Designing an antibody Fv against a P-II family nitrogen regulatory protein

The target is a P-II family nitrogen regulatory protein from Gammaproteobacteria: MTLQPAYRVSVQVPPEHLQAVQEGICAVEPLRGGHYDRVMWIDAVGEEQFRPLPGAHPGYGRIGELAKVPSVRLVFVLPRDPERLARVIEAGIRPHHPWEVPAIFVDECWIWAPPS

The starting Fv, with VH and VL each numbered sequentially: VH: QVQLVQSGAEVKKPGSSVKVSCKASGGTFKYYGISWVRQAPGQGLEWMGWIIAINGNTNYAQKFQGRVIITADESSNTAYMELNSLKSEDTAVYYCAKGPPLGPGWGPGPAPGILDIWGQGTMVTVSS VL: DIVLTQTPLSLPVSLGDQASISCRSSQSLVSEYGITYLHWYLQKPGQSPKLLIYKASVHNSGVPDRFSGSGSGTDFTLKISRVEAEDLGVYFCSQSLSKDYVTFGAGTKLELK

Predicted structure:
Amino acid sequence: MTLQPAYRVSVQVPPEHLQAVQEGICAVEPLRGGHYDRVMWIDAVGEEQFRPLPGAHPGYGRIGELAKVPSVRLVFVLPRDPERLARVIEAGIRPHHPWEVPAIFVDECWIWAPPS
Amino acid sequence: QVQLVQSGAEVKKPGSSVKVSCKASGGTFKYYGISWVRQAPGQGLEWMGWIIAINGNTNYAQKFQGRVIITADESSNTAYMELNSLKSEDTAVYYCAKGPPLGPGWGPGPAPGILDIWGQGTMVTVSS
Amino acid sequence: DIVLTQTPLSLPVSLGDQASISCRSSQSLVSEYGITYLHWYLQKPGQSPKLLIYKASVHNSGVPDRFSGSGSGTDFTLKISRVEAEDLGVYFCSQSLSKDYVTFGAGTKLELK
């Protein structure tokens, strides 16, 4: 077993768009984990909380009023390759996500796995 | 999956008003924008306005400003479109349609104008 | 206001033909965040419109692979690789870039020769 350098990518997705985002990612990235592909972790439905400020799109929440919406955390792992990360974000996630600028988090990490 | 079911056909006289309902089933609509779109016989699609159900914010097409009132009742999961001062040219099928789910991300949020689920339509006939 | 112009207005085809429908916008439909807000709907006879393609090229759920959307900026194309009977109807392009309104093209009727 070795520690392998990776990116851990998390994206917040409305529940009804989860499948579309997953399929978008997998169209450009196999997401291999050992003898498996399309490897992802899907959390239970939670909520995102926010208070809109001036500049929010018309009709989306009242400015100054706290709002909550359903959201799922979708997690996957990539090799530590900036070009693959950029491709996944721009071609895999963003086109299929309903929000204009999705909440995407990237952590540099190591995964503990057997040598391939 | 959310479905949108509209009230039945109506026949109205010129100068009167009509109020069409759009009830969501299979899920709540409070997290979406709801648009109203009409289609006169043999004609194209004409957007009338939208409402953001969770907060009641509306936006109306300029052509209908002052004549259309779009509302939503979260407790009954129902949106409404009221069109006033009816004319014969208002004879059309009226559709409700839902937009994308709302959420902030790191930007200004979605525009509600991608219409993925449509109601069955409500024929409104305006005749003297 | 953003105007969408569809061509042709009527497209006679035989089953199995490739079909191509154009939509031209009076303004770029690319947002400041790089998202293109051009969408395609099909209205079959006697039915409500149904979303086929959104954001120029993304398939809605359940849409067959024979449909493809392409284009950028102001010029957009919907292609059907092999027309089937269930594809007949009126195709509308639509923009949702505007924060204040939605507009539709006039429609393209796909019909048998």

All structures and effects on binding here are computed predictions, not measurements.

VH Pro110, in CDR-H3, rests against target Trp99. What does Pro110Arg do? Result: predicted binding is essentially unchanged, and the starting design remains the running best. The arginine forms a salt bridge with target Glu100 but gives up Trp99, so the gain and loss may cancel.

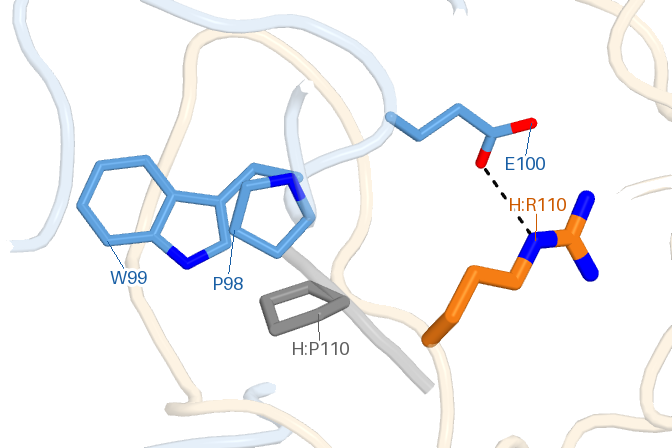
VH Pro110Arg near target Pro98, Trp99 and Glu100, with the old side chain gray, the new one orange and target residues blue. Dashes in these pictures mark polar contacts in a single prediction; the description keeps to bonds found in a majority of the models.

The backbone of VH Gly109 hydrogen-bonds to target His57. In CDR-L1, VL Tyr33 lies against target Glu100 and Val101, its backbone bonding to Arg94. How do VH Gly109Asp and VL Tyr33Gly fare together? Result: the pair is predicted to diminish binding and is dropped. Asp109 trades His57 for target Pro58 and Gly59, while Gly33 makes only backbone bonds. Losing the tyrosine ring may be costly, but either substitution could be responsible.

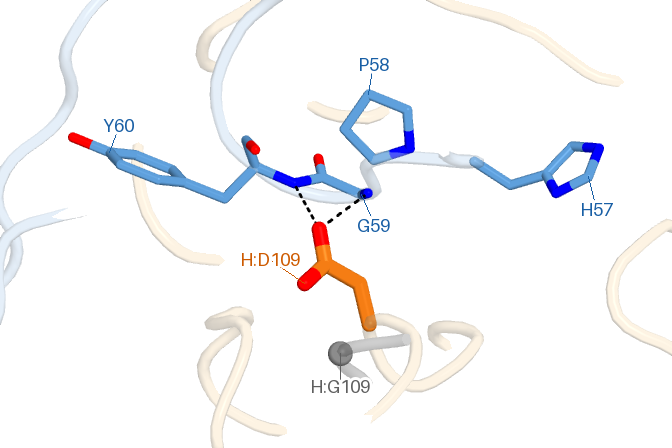
VH Gly109Asp with target His57, Pro58, Gly59 and Tyr60.

VH Pro101 contacts target Pro14, Glu16, His17 and Pro98 and bonds to Trp99 through its backbone, while VH Gly105 only grazes the region around Trp99 and Val101. What follows from Pro101Ala with Gly105Asp? Result: this variant is predicted to boost binding and becomes the running best. Ala101 adds a backbone hydrogen bond to His17. Asp105 settles against target Trp99, Glu100 and Val101, hydrogen-bonding to the backbone of the latter two. This plausibly anchors CDR-H3, although the variant cannot apportion credit between the substitutions.

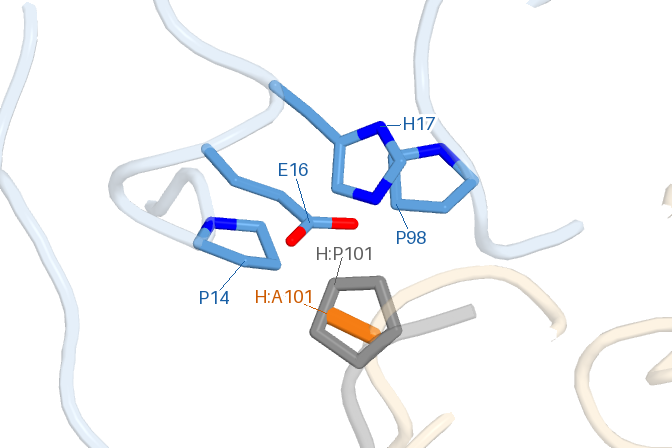
VH Pro101Ala with target Pro14, Glu16, His17 and Pro98.

VH Gly103 skims target Tyr60, Val69 and Trp99, and VH Asp116 sits near the like-charged target Glu16. What about Gly103Ser with Asp116Ser? Result: predicted binding is greatly diminished, and neither is kept. Ser103 meets Trp99 and Ser116 has no stable target contact. Elsewhere, VH Asn55 loses target Gly61 and Arg62, and VH Pro104 loses Glu48. The loop may need glycine's flexibility or the aspartate's structural support, which would outweigh any relief from repulsion.

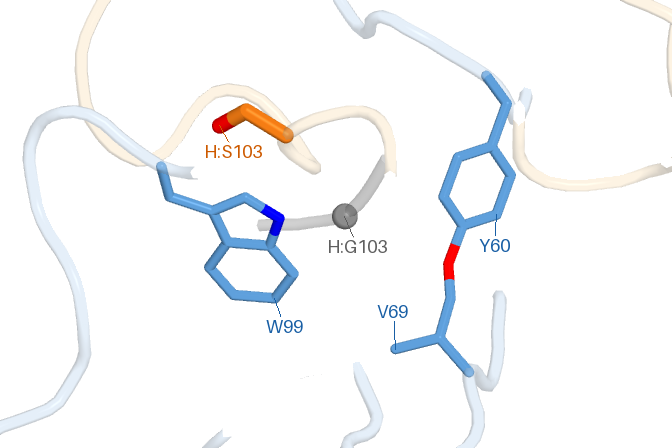
VH Gly103Ser with target Tyr60, Val69 and Trp99.

VL Ile35, in CDR-L1, only brushes target Arg94 and Glu100. Does Ile35Phe make a difference? Result: the model predicts about the same binding, so isoleucine stays. The ring reaches both residues, but VL Tyr33 loses its backbone bond to Arg94, perhaps offsetting the added contact.

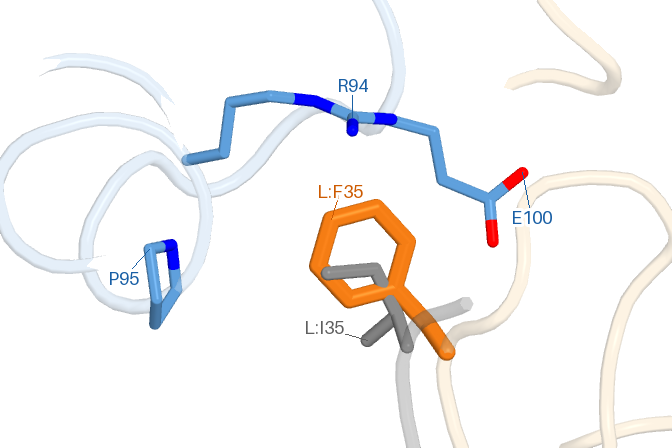
VL Ile35Phe with target Arg94, Pro95 and Glu100.

VH Ala101 sits against target Pro14 and Glu16, with backbone bonds to His17 and Trp99. VH Pro108 touches target Glu100 and bonds through its backbone to His57. How does the interface respond to Ala101Glu with Pro108Asp? Result: binding is predicted to diminish, and the running best stands. Glu101 hydrogen-bonds to His17 and the Glu16 backbone, but brings negative charge close to Glu16. Asp108 loses His57 and faces the acidic Glu100. Repulsion is a likely cause.

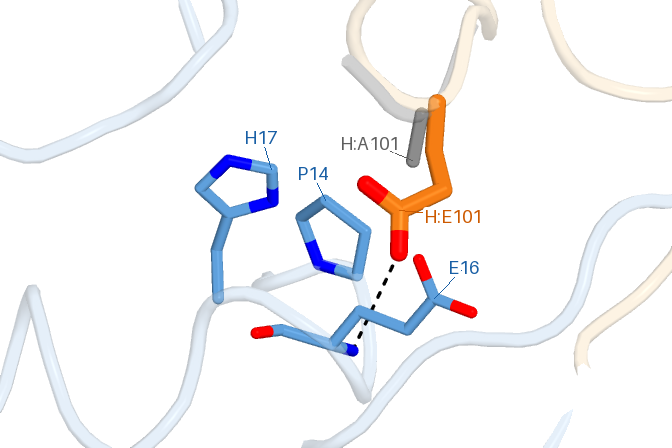
VH Ala101Glu with target Pro14, Glu16 and His17.

Starting from those same contacts, what if VH Pro108Asp is paired with VH Ala101Val? Result: predicted binding holds level with the running best, which is retained. Val101 preserves alanine's contacts and also leans on target His17. Asp108 still faces Glu100, now with a backbone bond to it. Since this variant and the preceding one differ only at VH 101, glutamate there seems to have been the main liability.

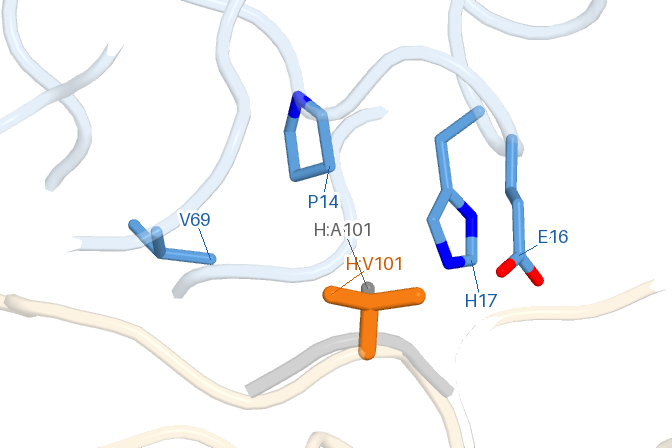
VH Ala101Val with target Pro14, Glu16, His17 and Val69.

In CDR-H2, VH Ile54 lies against target Tyr60. What comes of Ile54Ser? Result: the substitution is predicted to boost binding and joins Ala101 and Asp105 in the running best. Serine keeps the Tyr60 contact, hydrogen-bonds to the backbone of target Gly61, and bonds to Arg62 through its own backbone. Neighboring VH Asn55 gains a bond to the Gly59 backbone. A small polar residue appears to suit this glycine-rich target loop, whose main chain offers accessible partners.

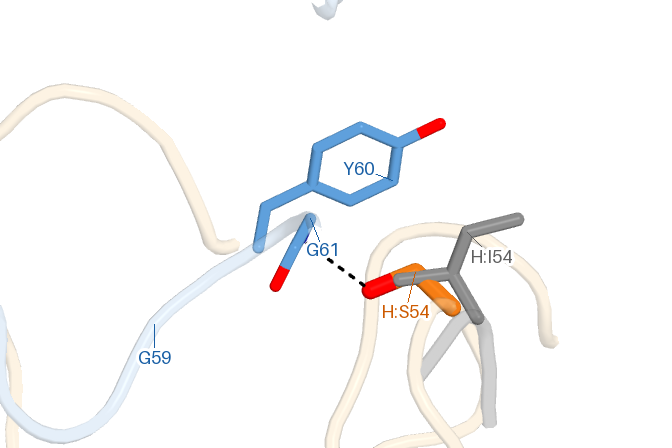
VH Ile54Ser with target Gly59, Tyr60 and Gly61.

VH Tyr31, in CDR-H1, covers target Tyr60, Val69 and Pro70. VH Trp106 contacts target Val101 and pairs with it backbone to backbone. Do Tyr31Leu and Trp106Phe change matters? Result: there is no clear shift in predicted binding, and the pair is not adopted. Both replacements reproduce the original contacts, suggesting that these sites accept other sizeable hydrophobic side chains.

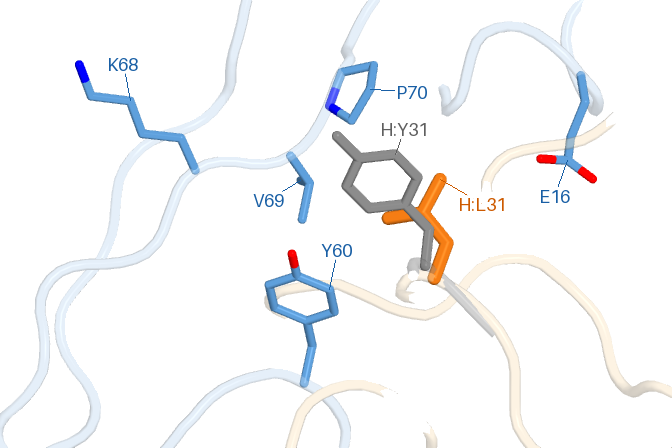
VH Tyr31Leu with target Glu16, Tyr60, Lys68, Val69 and Pro70.

With VH Tyr31 on that same patch and VH Asp105 bonded to the backbone of target Glu100 and Val101, what do Tyr31Asp and Asp105Gln bring? Result: together they are predicted to diminish binding sharply, and both are discarded. Asp31 hardly reaches Tyr60 or Pro70. Gln105 loses the hydrogen bonds, and VH Trp106 no longer pairs with Val101. A short charged residue probably suits the hydrophobic patch poorly, but the loosened CDR-H3 could matter as much.

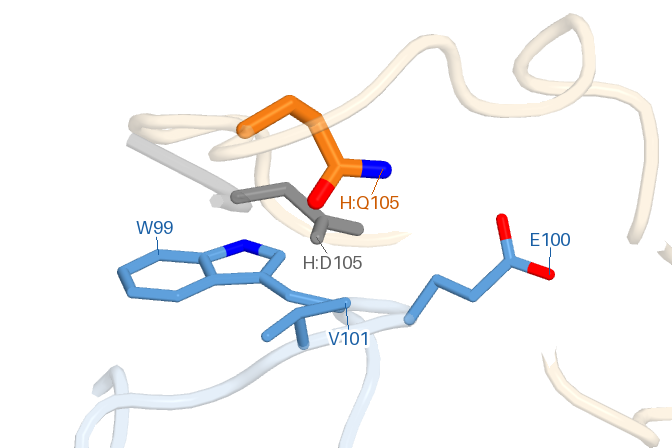
VH Asp105Gln with target Trp99, Glu100 and Val101.

VH Ala101 still bonds to target His17 and Trp99, and VH Pro108 rests on target Glu100. What happens with Ala101Pro, a return to the starting residue, plus Pro108Lys? Result: binding is expected to stay about the same, and the running best is unchanged. Pro101 regains its original contacts but loses the His17 hydrogen bond, while Lys108 scarcely meets Glu100 despite its opposite charge. This tolerance of proline hints that the earlier gain owed more to Asp105 than to Ala101.

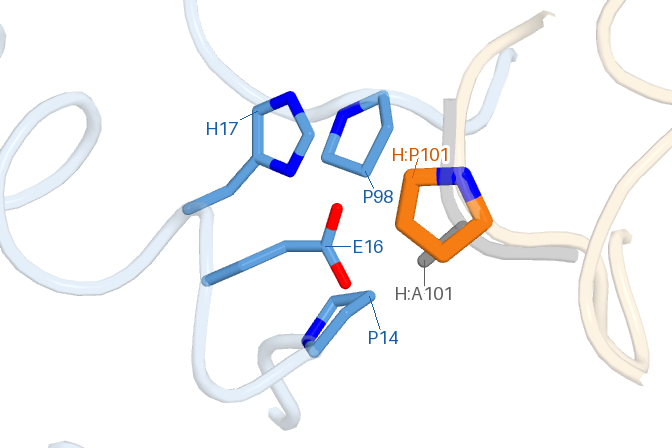
VH Ala101Pro with target Pro14, Glu16, His17 and Pro98.

In the running best that carries VH Ser54, VL Ile35 contacts target Glu100. How does Ile35Phe behave in this setting? Result: it is again predicted to leave binding much as it was, and is not kept. As before, the ring adds contact with target Arg94 while VL Tyr33 loses its bond there, apparently an even trade.

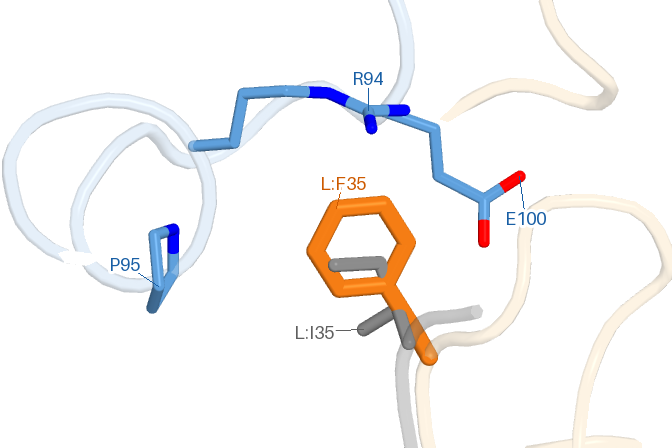
VL Ile35Phe alongside target Arg94, Pro95 and Glu100.

VH Asp105 nestles against target Trp99, Glu100 and Val101 and bonds to their stretch of backbone. What is the effect of Asp105Asn alone? Result: the similarly sized amide is predicted to diminish binding, so aspartate stays. Asn105 loses the hydrogen bonds and only grazes Glu100. Glycine and glutamine also failed to make these bonds, which suggests that the site calls for a short carboxylate, well suited to accepting bonds from backbone NH groups.

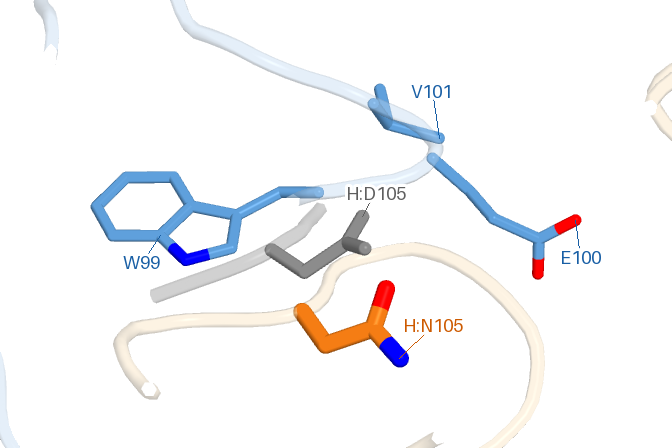
VH Asp105Asn with target Trp99, Glu100 and Val101.

VH Pro104 sits against target Glu48, Phe50 and Trp99. Where does Pro104Thr lead? Result: the prediction is diminished binding, and proline is retained. Threonine hydrogen-bonds to Glu48 and still meets Phe50, but loses Trp99. The new polar bonds probably do not repay the loss of proline's fit against the aromatic rings and its stiffening of the loop.

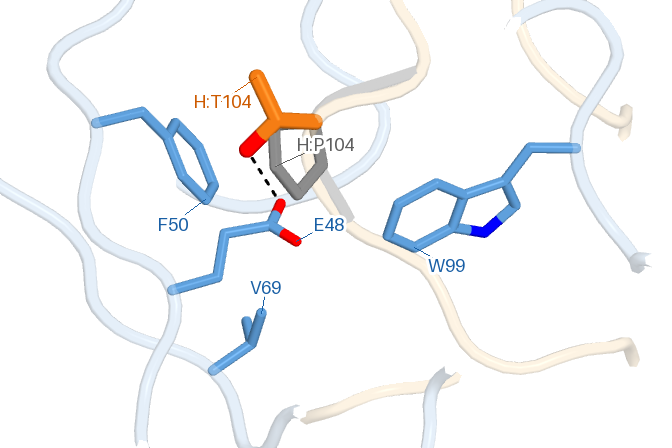
VH Pro104Thr with target Glu48, Phe50, Val69 and Trp99.

VH Ser54 touches target Tyr60 and hydrogen-bonds to Gly61 and Arg62. What does Ser54Leu do? Result: leucine is predicted to diminish binding and is set aside. It lies against Tyr60 and Gly61 but makes neither hydrogen bond. Like the original isoleucine, it offers hydrophobic bulk where polar bonding seems more valuable.

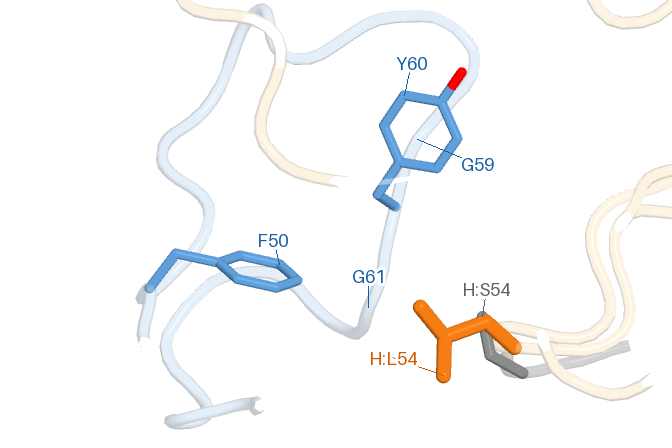
VH Ser54Leu with target Phe50, Gly59, Tyr60 and Gly61.

The overall best design carries VH Ile54Ser, Pro101Ala and Gly105Asp, with VL unchanged. It has a confidently modelled interface and is predicted to bind far better than the starting Fv.

Its sequence is: VH: QVQLVQSGAEVKKPGSSVKVSCKASGGTFKYYGISWVRQAPGQGLEWMGWIIASNGNTNYAQKFQGRVIITADESSNTAYMELNSLKSEDTAVYYCAKGPALGPDWGPGPAPGILDIWGQGTMVTVSS VL: DIVLTQTPLSLPVSLGDQASISCRSSQSLVSEYGITYLHWYLQKPGQSPKLLIYKASVHNSGVPDRFSGSGSGTDFTLKISRVEAEDLGVYFCSQSLSKDYVTFGAGTKLELK

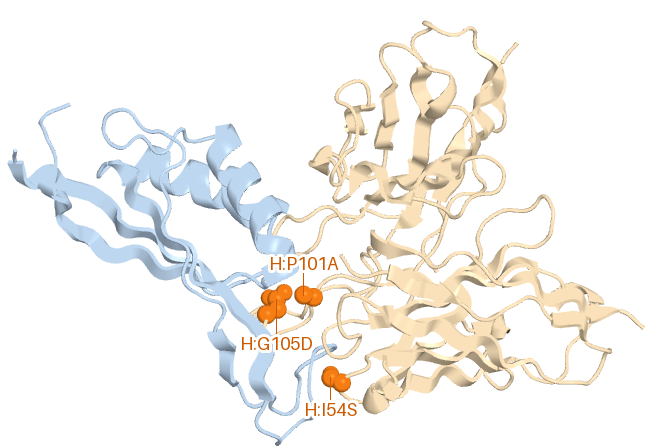
The whole final complex, with the target pale blue, the binder pale orange and the side chains that differ from the start as orange spheres.

Against this target, the predictions favor short side chains that hydrogen-bond to its backbone: aspartate at VH 105 for target Glu100 and Val101, and serine at VH 54 for the loop around Gly61. They favor proline at VH 104 against target Phe50 and Trp99, a sizeable hydrophobic residue at VH 31 over Tyr60, Val69 and Pro70, and an aromatic one at VH 106 beside Val101. VH 101 accommodates compact nonpolar residues such as alanine, valine or proline. On evidence from paired substitutions only, VH Gly103, VH Asp116 and VL Tyr33 are safest left in place.

The predictions disfavor glutamate at VH 101 beside target Glu16, amides at VH 105, bulky aliphatic residues at VH 54, threonine at VH 104 and, less certainly, aspartate at VH 31. Placing positive charge near target Glu100 or enlarging VL 35 brings no predicted gain.